# Mutating a nanobody against a DUF1284 protein

The target was a DUF1284 domain-containing protein from a Nitrospirota bacterium, and the binder was a 120-residue nanobody. All structures and outcomes described here were computed, not measured in an assay.

Target sequence: MIKLRGHHLVCLHFFSGESFSEEFISNLRDIKKRANEGETINTGYQADDICKMCVYLKNKKCLYSENADIEIMNMDKTAMALLELKQNTNLKWQKISARLPSMFKDWYIKYCVECDWLNICRKNKEFLKLIAAF

Starting nanobody: QVQLQESGGGLVQPGGSLRLSCAASGLTSSRYRMSWYRQAPGKERELVATTGSKGGYAQYADSVKGRFTISRDNAKNTVSLQMNSLKPEDTAVYYCNLESVEDDELYIYWGQGTQVTVSS

This is the structural model for those sequences.
Amino acid sequence: MIKLRGHHLVCLHFFSGESFSEEFISNLRDIKKRANEGETINTGYQADDICKMCVYLKNKKCLYSENADIEIMNMDKTAMALLELKQNTNLKWQKISARLPSMFKDWYIKYCVECDWLNICRKNKEFLKLIAAF
Amino acid sequence: QVQLQESGGGLVQPGGSLRLSCAASGLTSSRYRMSWYRQAPGKERELVATTGSKGGYAQYADSVKGRFTISRDNAKNTVSLQMNSLKPEDTAVYYCNLESVEDDELYIYWGQGTQVTVSS
């Protein structure tokens, strides 16, 4: 079972991990492969299986910036609301993917415009397809 | 109402440097992204560099990494592109791009472009 926090349910469709450590990228690829192969996703609001290999994770909190942990928890809540999911829900990755078109414009406006990693996601073909429909 | 003004283009020899600047006027939102794109003759417009408003993390096209640096002055709503070690392949019209969010709507603005020519 793969544990993913709210904003990872959206962003991991597009994020390659470019600019992160080889250990982070390797873990990300493994999780994405397992998700695509049908392993169950469990939803939440806390540091997850992606976060555990992230350099910014300290004492169960994201330290990317001064207020990052609060900001990404708010992102998680917004993602879950837009995807119409509750915490501790078990589902398949493909079901999450199918919900993206109906919510992605709102997500992009709220978070992607100012995101430090937008250019990485912009290399992803599905990302480009979603924003072209705007 | 929002307008983008690019400056700093010109003719330079290979190995030389240029600094492009773009100022946004009429901007009322604090939620925006500024980027540089370029378009060479016969090619599609491509992203060169972009920077987010938080943390200052910059992203670059692979072809310019290590040579170009994007920087942003939020007080002046200005973005700059320092271009070092210029190559003939960098010859293009460079466009400033602004994506702004106002009242939960996305607005996209383009400058008129500034020519950069790298030639001996």
């Amino acid at each position: 079972m793969i544990k993913l926090r709210g904003h990872h349910l959206v962003c991991l469709h597009f994020f390659s991990g470019e600019s992160f450590s080889e250990e982070f990228i390797s873990n990300l690829r493994d999780i994405k492969k397992r998700a695509n192969e049908g392993e169950t996703i469990n939803t939440g609001y806390q540091a997850d299986d992606i976060c555990k290999m992230c350099v910014y994770l300290k004492n169960k909190k994201c330290l990317y910036s001064e207020n990052a942990d609060i900001e990404i928890m708010n992102m998680d809540k917004t993602a879950m609301a837009l995807l119409e999911l509750k915490q501790n829900t078990n589902l398949k990755w493909q079901k999450i993917s199918a919900r993206l078109p109906s919510m992605f414009k709102d997500w992009y406006i709220k978070y992607c415009v100012e995101c430090d990693w937008l250019n990485i996601c912009r290399k992803n073909k599905e990302f480009l397809k979603l924003i072209a429909a705007f | 109402q929002v307008q983008l003004q690019e400056s700093g283009g010109g003719l330079v020899q290979p190995g030389g440097s240029l600094r492009l600047s773009c100022a946004a006027s009429g901007l009322t939102s604090s939620r925006y992204r500024m980027s540089w794109y370029r378009q060479a003759p016969g090619k599609e417009r491509e992203l060169v560099a972009t920077t987010g408003s938080k943390g200052g993390y910059a992203q670059y096209a692979d072809s310019v990494k290590g040579r170009f640096t994007i920087s942003r002055d939020n007080a002046k709503n200005t973005v700059s592109l320092q271009m070092n070690s210029l190559k003939p392949e960098d010859t293009a019209v460079y466009y400033c791009n602004l994506e702004s969010v106002e009242d939960d709507e996305l607005y996209i603005y383009w400058g008129q472009g500034t020519q950069v020519t790298v030639s001996s």

The site centred on target residues 108 to 122, which form two helical segments joined by a loop, and extended to residues around Ser19, Ser65 and Glu71. It mixed charged and hydrophobic side chains, and all three of the nanobody's binding loops (CDR1, CDR2 and CDR3) reached it. Residues are numbered sequentially along each chain, not by an antibody scheme. Each round made one nanobody mutation in the running best and was compared with that design.

## Round 1: Arg31Gly

In this binder, Arg31Gly was predicted to reduce binding. Arg31 in CDR1 had hydrogen-bonded to the backbone of target Ile109 and Lys110, and had both packed against Glu114 and formed a salt bridge with it. Glycine has no side chain to do any of this, and the variant could not be placed on the target with confidence. Arg31 was retained.

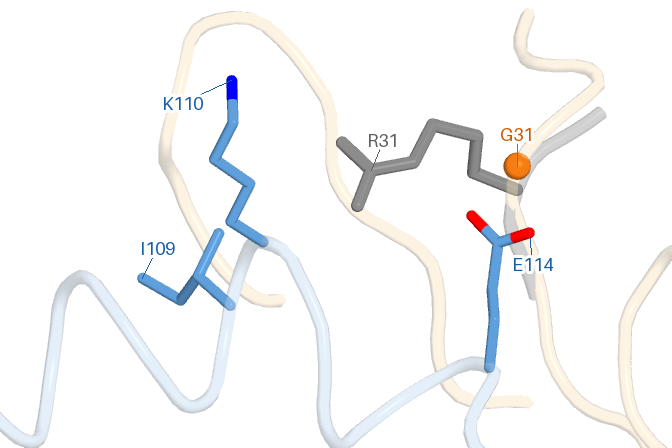
Arg31Gly beside target Ile109, Lys110 and Glu114, with the old side chain in gray, the new residue in orange and the target in blue. Dashes in these pictures mark polar contacts in a single prediction; the text counts only contacts that most of the models share.

## Round 2: Gly56Ile

The predicted effect of Gly56Ile on affinity was beneficial. Gly56 in CDR2 had only grazed target Asp116, whereas isoleucine packed against Tyr64 and Ser65 and made a backbone hydrogen bond to Asp116. The backbones of binder Gly52 and Tyr57 also gained bonds to Asp116, while Ser53 exchanged its hydrogen bond to target Glu114 for one between their backbones. The branched side chain probably filled unused space and steadied the loop. This variant became the running best.

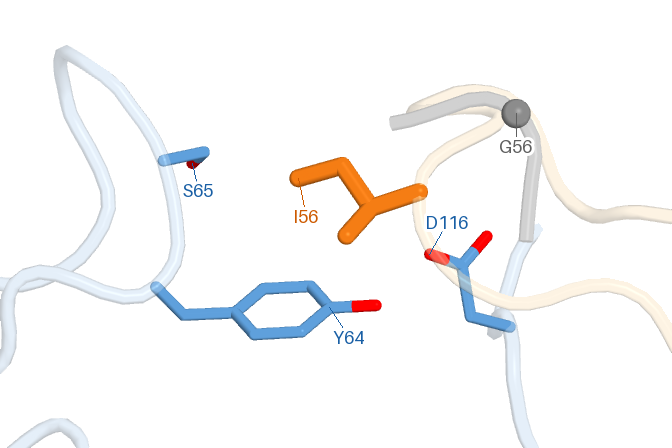
Gly56Ile with target Tyr64, Ser65 and Asp116.

## Round 3: Ser30Thr

Ser30Thr was predicted to be affinity-neutral. Serine and threonine at this CDR1 position both merely brushed target Glu114, so the added methyl group apparently had little to act on. Ser30 stayed.

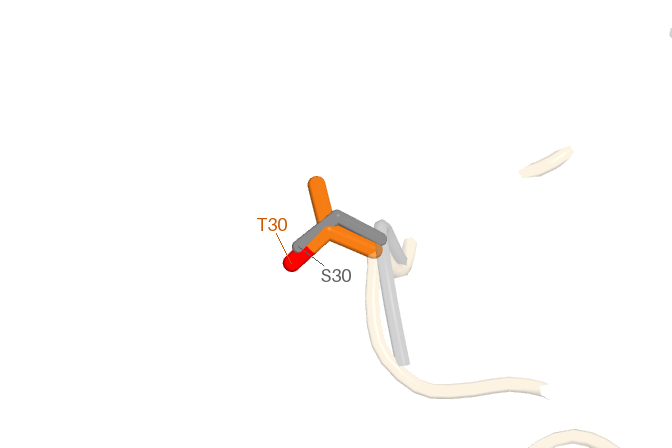
Ser30Thr, with no target residue near enough to be drawn.

## Round 4: Lys54Asn

Lys54Asn sharply reduced predicted binding and was discarded. Lys54 in CDR2 had packed against target Ser65 and formed a salt bridge with Glu71. The shorter, uncharged asparagine held no lasting contact, and the backbone bonds from binder residues 52, 56 and 57 to target Asp116 disappeared. The lysine therefore seemed to help position the whole loop.

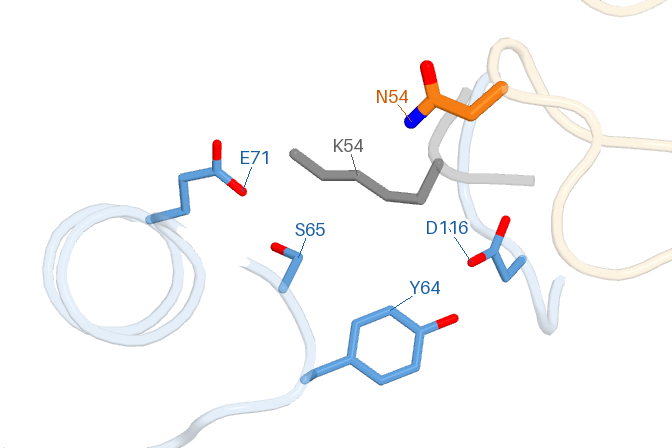
Lys54Asn with target Tyr64, Ser65, Glu71 and Asp116.

## Round 5: Ser53Lys

The computed effect of Ser53Lys on affinity was favorable. Ser53 in CDR2 had packed against target Glu114, and their backbones had shared a hydrogen bond. Lysine preserved both contacts and added a salt bridge to the same glutamate, the likely source of the gain. It joined Ile56 in the running best.

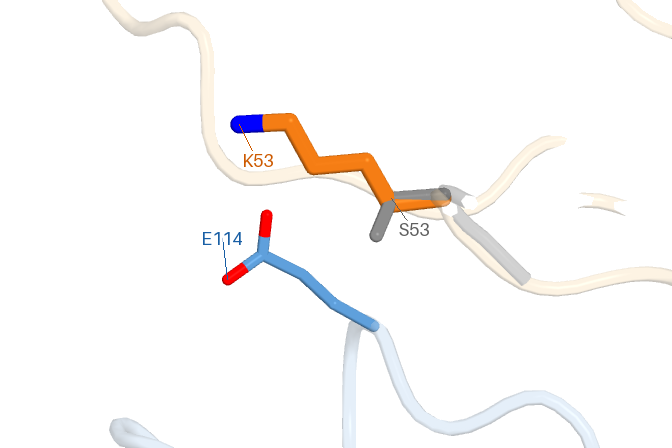
Ser53Lys with target Glu114.

## Round 6: Gly52Phe

Gly52Phe was predicted to be strongly affinity-reducing. Gly52 in CDR2 had hydrogen-bonded through its backbone to target Asp116, but the phenylalanine variant yielded no reliable binding arrangement. Where a backbone approaches the target this closely, there may be no room for an aromatic ring. Glycine was kept.

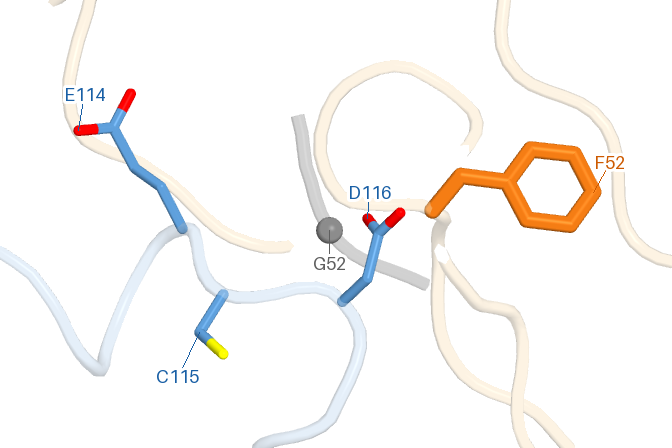
Gly52Phe laid onto the earlier design's pose, with target Glu114, Cys115 and Asp116.

## Round 7: Lys53Asn

In this binder, Lys53Asn weakened predicted binding. Asparagine kept the backbone bond and packing with target Glu114, but replaced the salt bridge with an ordinary hydrogen bond. A separate bridge, from binder Glu105 to target Lys105, was also lost. Lysine had now outperformed two neutral polar residues here, which suggested that its charge mattered, and it remained.

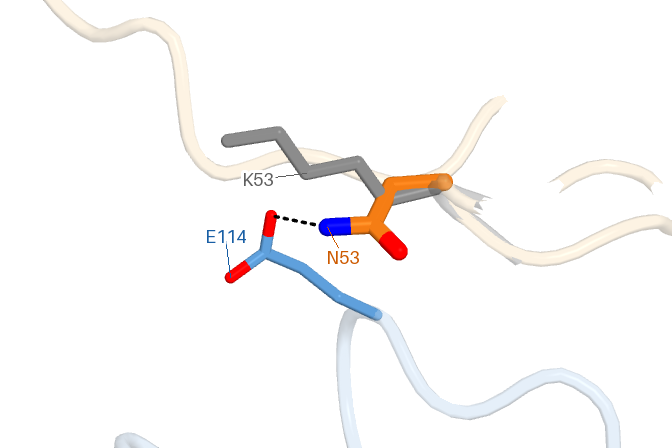
Lys53Asn with target Glu114.

## Round 8: Tyr32Ser

No appreciable effect on affinity was expected from Tyr32Ser. Both residues made only glancing contact with target Val113 and Glu114, although neighboring binder Arg31 gained packing against target Lys110. The ring at this CDR1 position appeared to contribute little to the interface. The running best kept Tyr32.

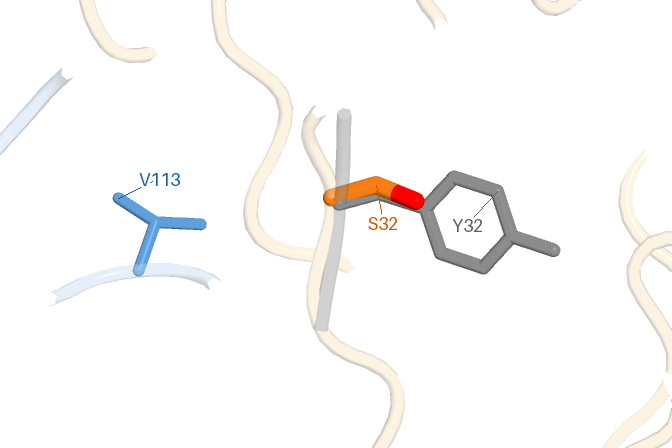
Tyr32Ser with target Val113.

## Round 9: Tyr57Asp

The prediction for Tyr57Asp was a large loss of affinity. Tyr57 in CDR2 had packed against target Ser19, Asp116, Trp117 and Ile120, with a backbone bond to Asp116. Aspartate retained only the Trp117 contact. Binder Ile56 lost its bond to Asp116 and binder Glu105 its salt bridge, while framework Tyr37 gained a hydrogen bond to target Arg122 and framework Asp62 came near the like-charged target Glu18. A small anion was probably a poor substitute for a broad ring on this partly hydrophobic, partly acidic surface. Tyr57 stayed.

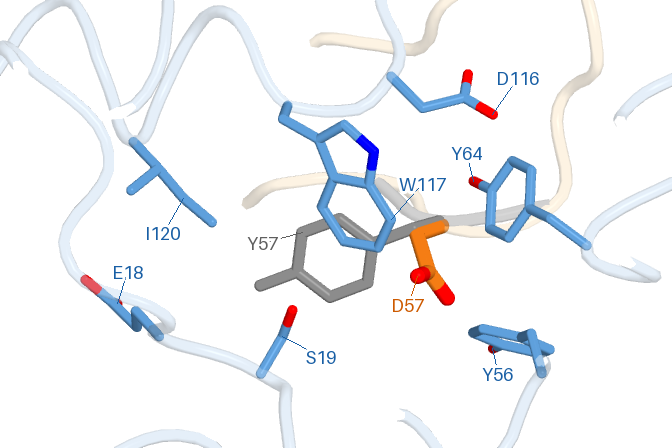
Tyr57Asp with target Glu18, Ser19, Tyr56, Tyr64, Asp116, Trp117 and Ile120.

## Round 10: Gly55Arg

Gly55Arg lowered predicted binding and was not carried forward. Gly55 in CDR2 had made a backbone hydrogen bond to target Asp116, whereas arginine hardly reached that residue despite its opposite charge. Glycine can adopt backbone angles that strain other residues, and the loop may have needed that freedom to form the bond.

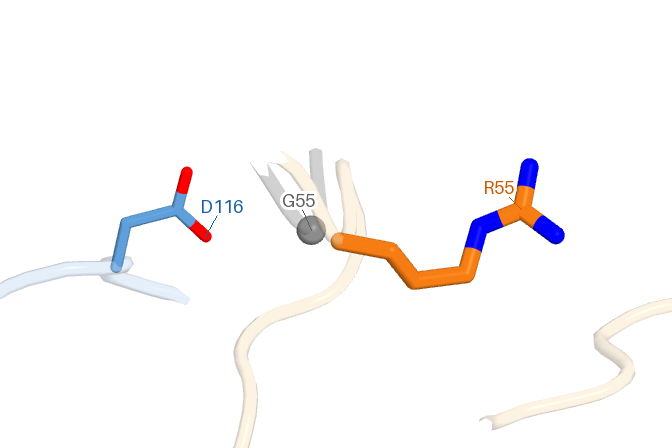
Gly55Arg with target Asp116.

## Round 11: Glu105Asp

Glu105Asp was expected to leave affinity about the same. Either acid at this CDR3 position formed a salt bridge with target Lys105, whose flexible side chain could presumably accommodate a partner one carbon shorter. The running best was unchanged.

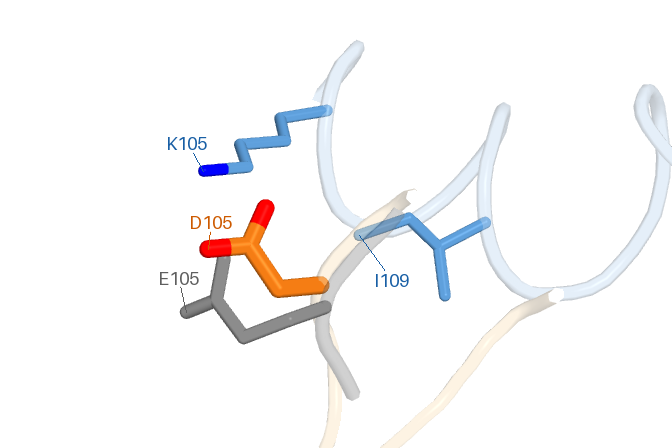
Binder Glu105Asp with target Lys105 and Ile109.

## Round 12: Glu99Arg

Glu99Arg was computed to be severely affinity-reducing. Glu99 in CDR3 had formed a salt bridge with target Arg122, and had packed against and hydrogen-bonded to target Tyr108. With arginine, the complex could not be modelled confidently. Reversing the charge probably turned attraction to Arg122 into repulsion, and added bulk as well. Glu99 was retained.

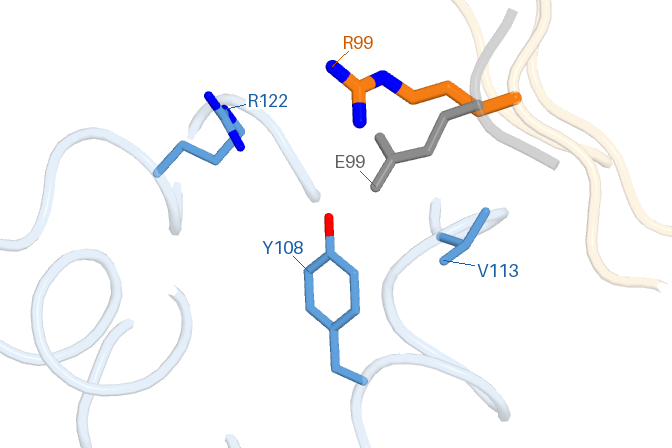
Glu99Arg with target Tyr108, Val113 and Arg122.

## Round 13: Ile108Thr

In this binder, Ile108Thr boosted predicted binding and entered the running best. Neither residue at this CDR3 position touched the target consistently. Elsewhere, binder Glu99 lost its hydrogen bond to target Tyr108, binder Glu105 lost its salt bridge, and binder Arg33 came close to the like-charged target Arg122. These contacts did not explain the gain, though an indirect effect on the loop's shape was possible.

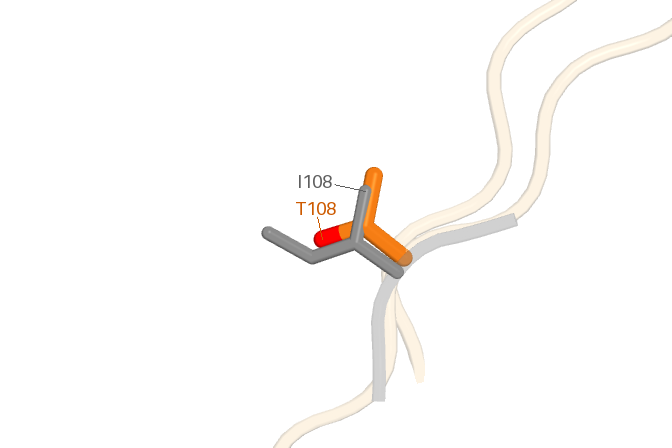
Binder Ile108Thr, with no target residue near enough to be drawn.

## Round 14: Val101Gln

The predicted effect of Val101Gln on affinity was highly detrimental. Val101 in CDR3 had packed against target Ile109 and Val113, but glutamine touched only Ile109. Binder Arg31 also lost its bond to the Ile109 backbone, while gaining packing against target Lys110. A compact nonpolar side chain seemed to suit this hydrophobic patch much better than a longer polar one, and valine stayed.

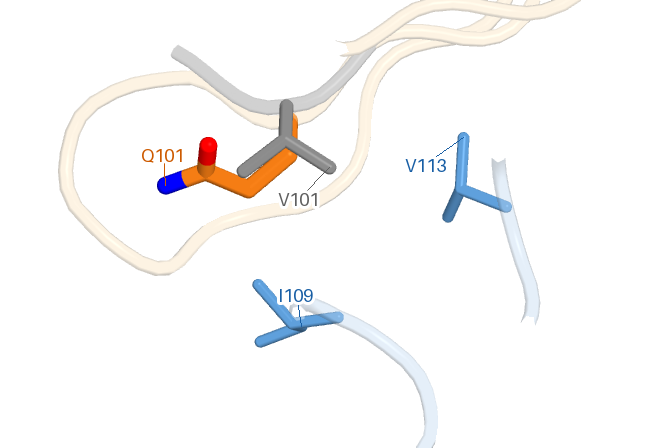
Val101Gln with target Ile109 and Val113.

## Round 15: Lys54Gln

Lys54Gln was predicted to be affinity-reducing and was not kept. Glutamine packed against target Tyr64 instead of Ser65 and gave up the salt bridge to Glu71. Framework Gln59 lost its bond to the target Asp116 backbone and its packing against Trp117, although binder Arg31 gained contact with target Ile109. Both amides tried at position 54 fell short of lysine, pointing to a need for its charge and reach.

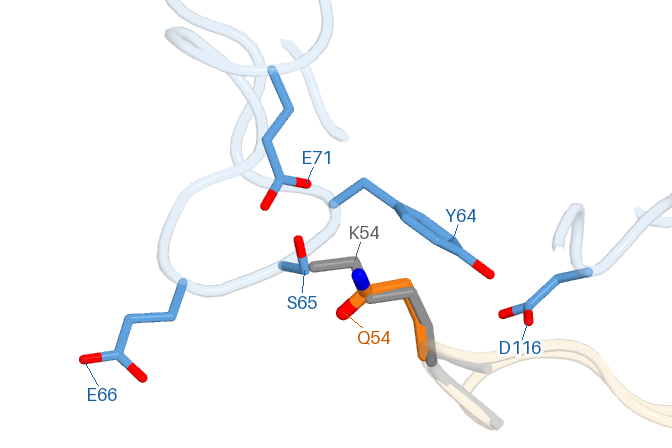
Lys54Gln with target Tyr64, Ser65, Glu66, Glu71 and Asp116.

## The final design

The best design overall came from round 13 and combined Gly56Ile, Ser53Lys and Ile108Thr. Its predicted binding was far better than that of the starting nanobody, and its interface was modelled with confidence.

Final nanobody: QVQLQESGGGLVQPGGSLRLSCAASGLTSSRYRMSWYRQAPGKERELVATTGKKGIYAQYADSVKGRFTISRDNAKNTVSLQMNSLKPEDTAVYYCNLESVEDDELYTYWGQGTQVTVSS

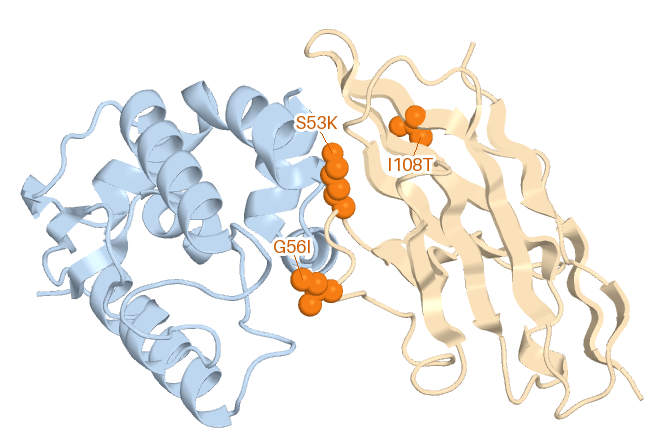
The final complex, with the target in pale blue, the binder in pale orange and the side chains that differ from the start as orange spheres.

## What this target wants from a binder

The predictions favored complementary charges at four binder positions: Arg31 and Lys53 against target Glu114, Lys54 against Glu71, and Glu99 against Arg122. They also favored a CDR2 backbone drawn around target Asp116, with glycines at binder positions 52 and 55.

Packing was best supplied by a branched hydrophobic residue at binder position 56 against target Tyr64 and Ser65, an aromatic ring at 57 against Trp117 and Ile120, and a small nonpolar residue at 101 against Ile109 and Val113. Binder Arg33, Thr50, Gln59 and Leu106 also made contacts but were never varied. Threonine was preferred to isoleucine at binder position 108 for unclear reasons, while positions 30, 32 and 105 tolerated the one substitution tried at each.

The changes to avoid, according to the predictions, were removing or reversing the four paired charges, putting bulky residues in place of Gly52 or Gly55, and replacing Tyr57 with a small acid or Val101 with a longer polar side chain.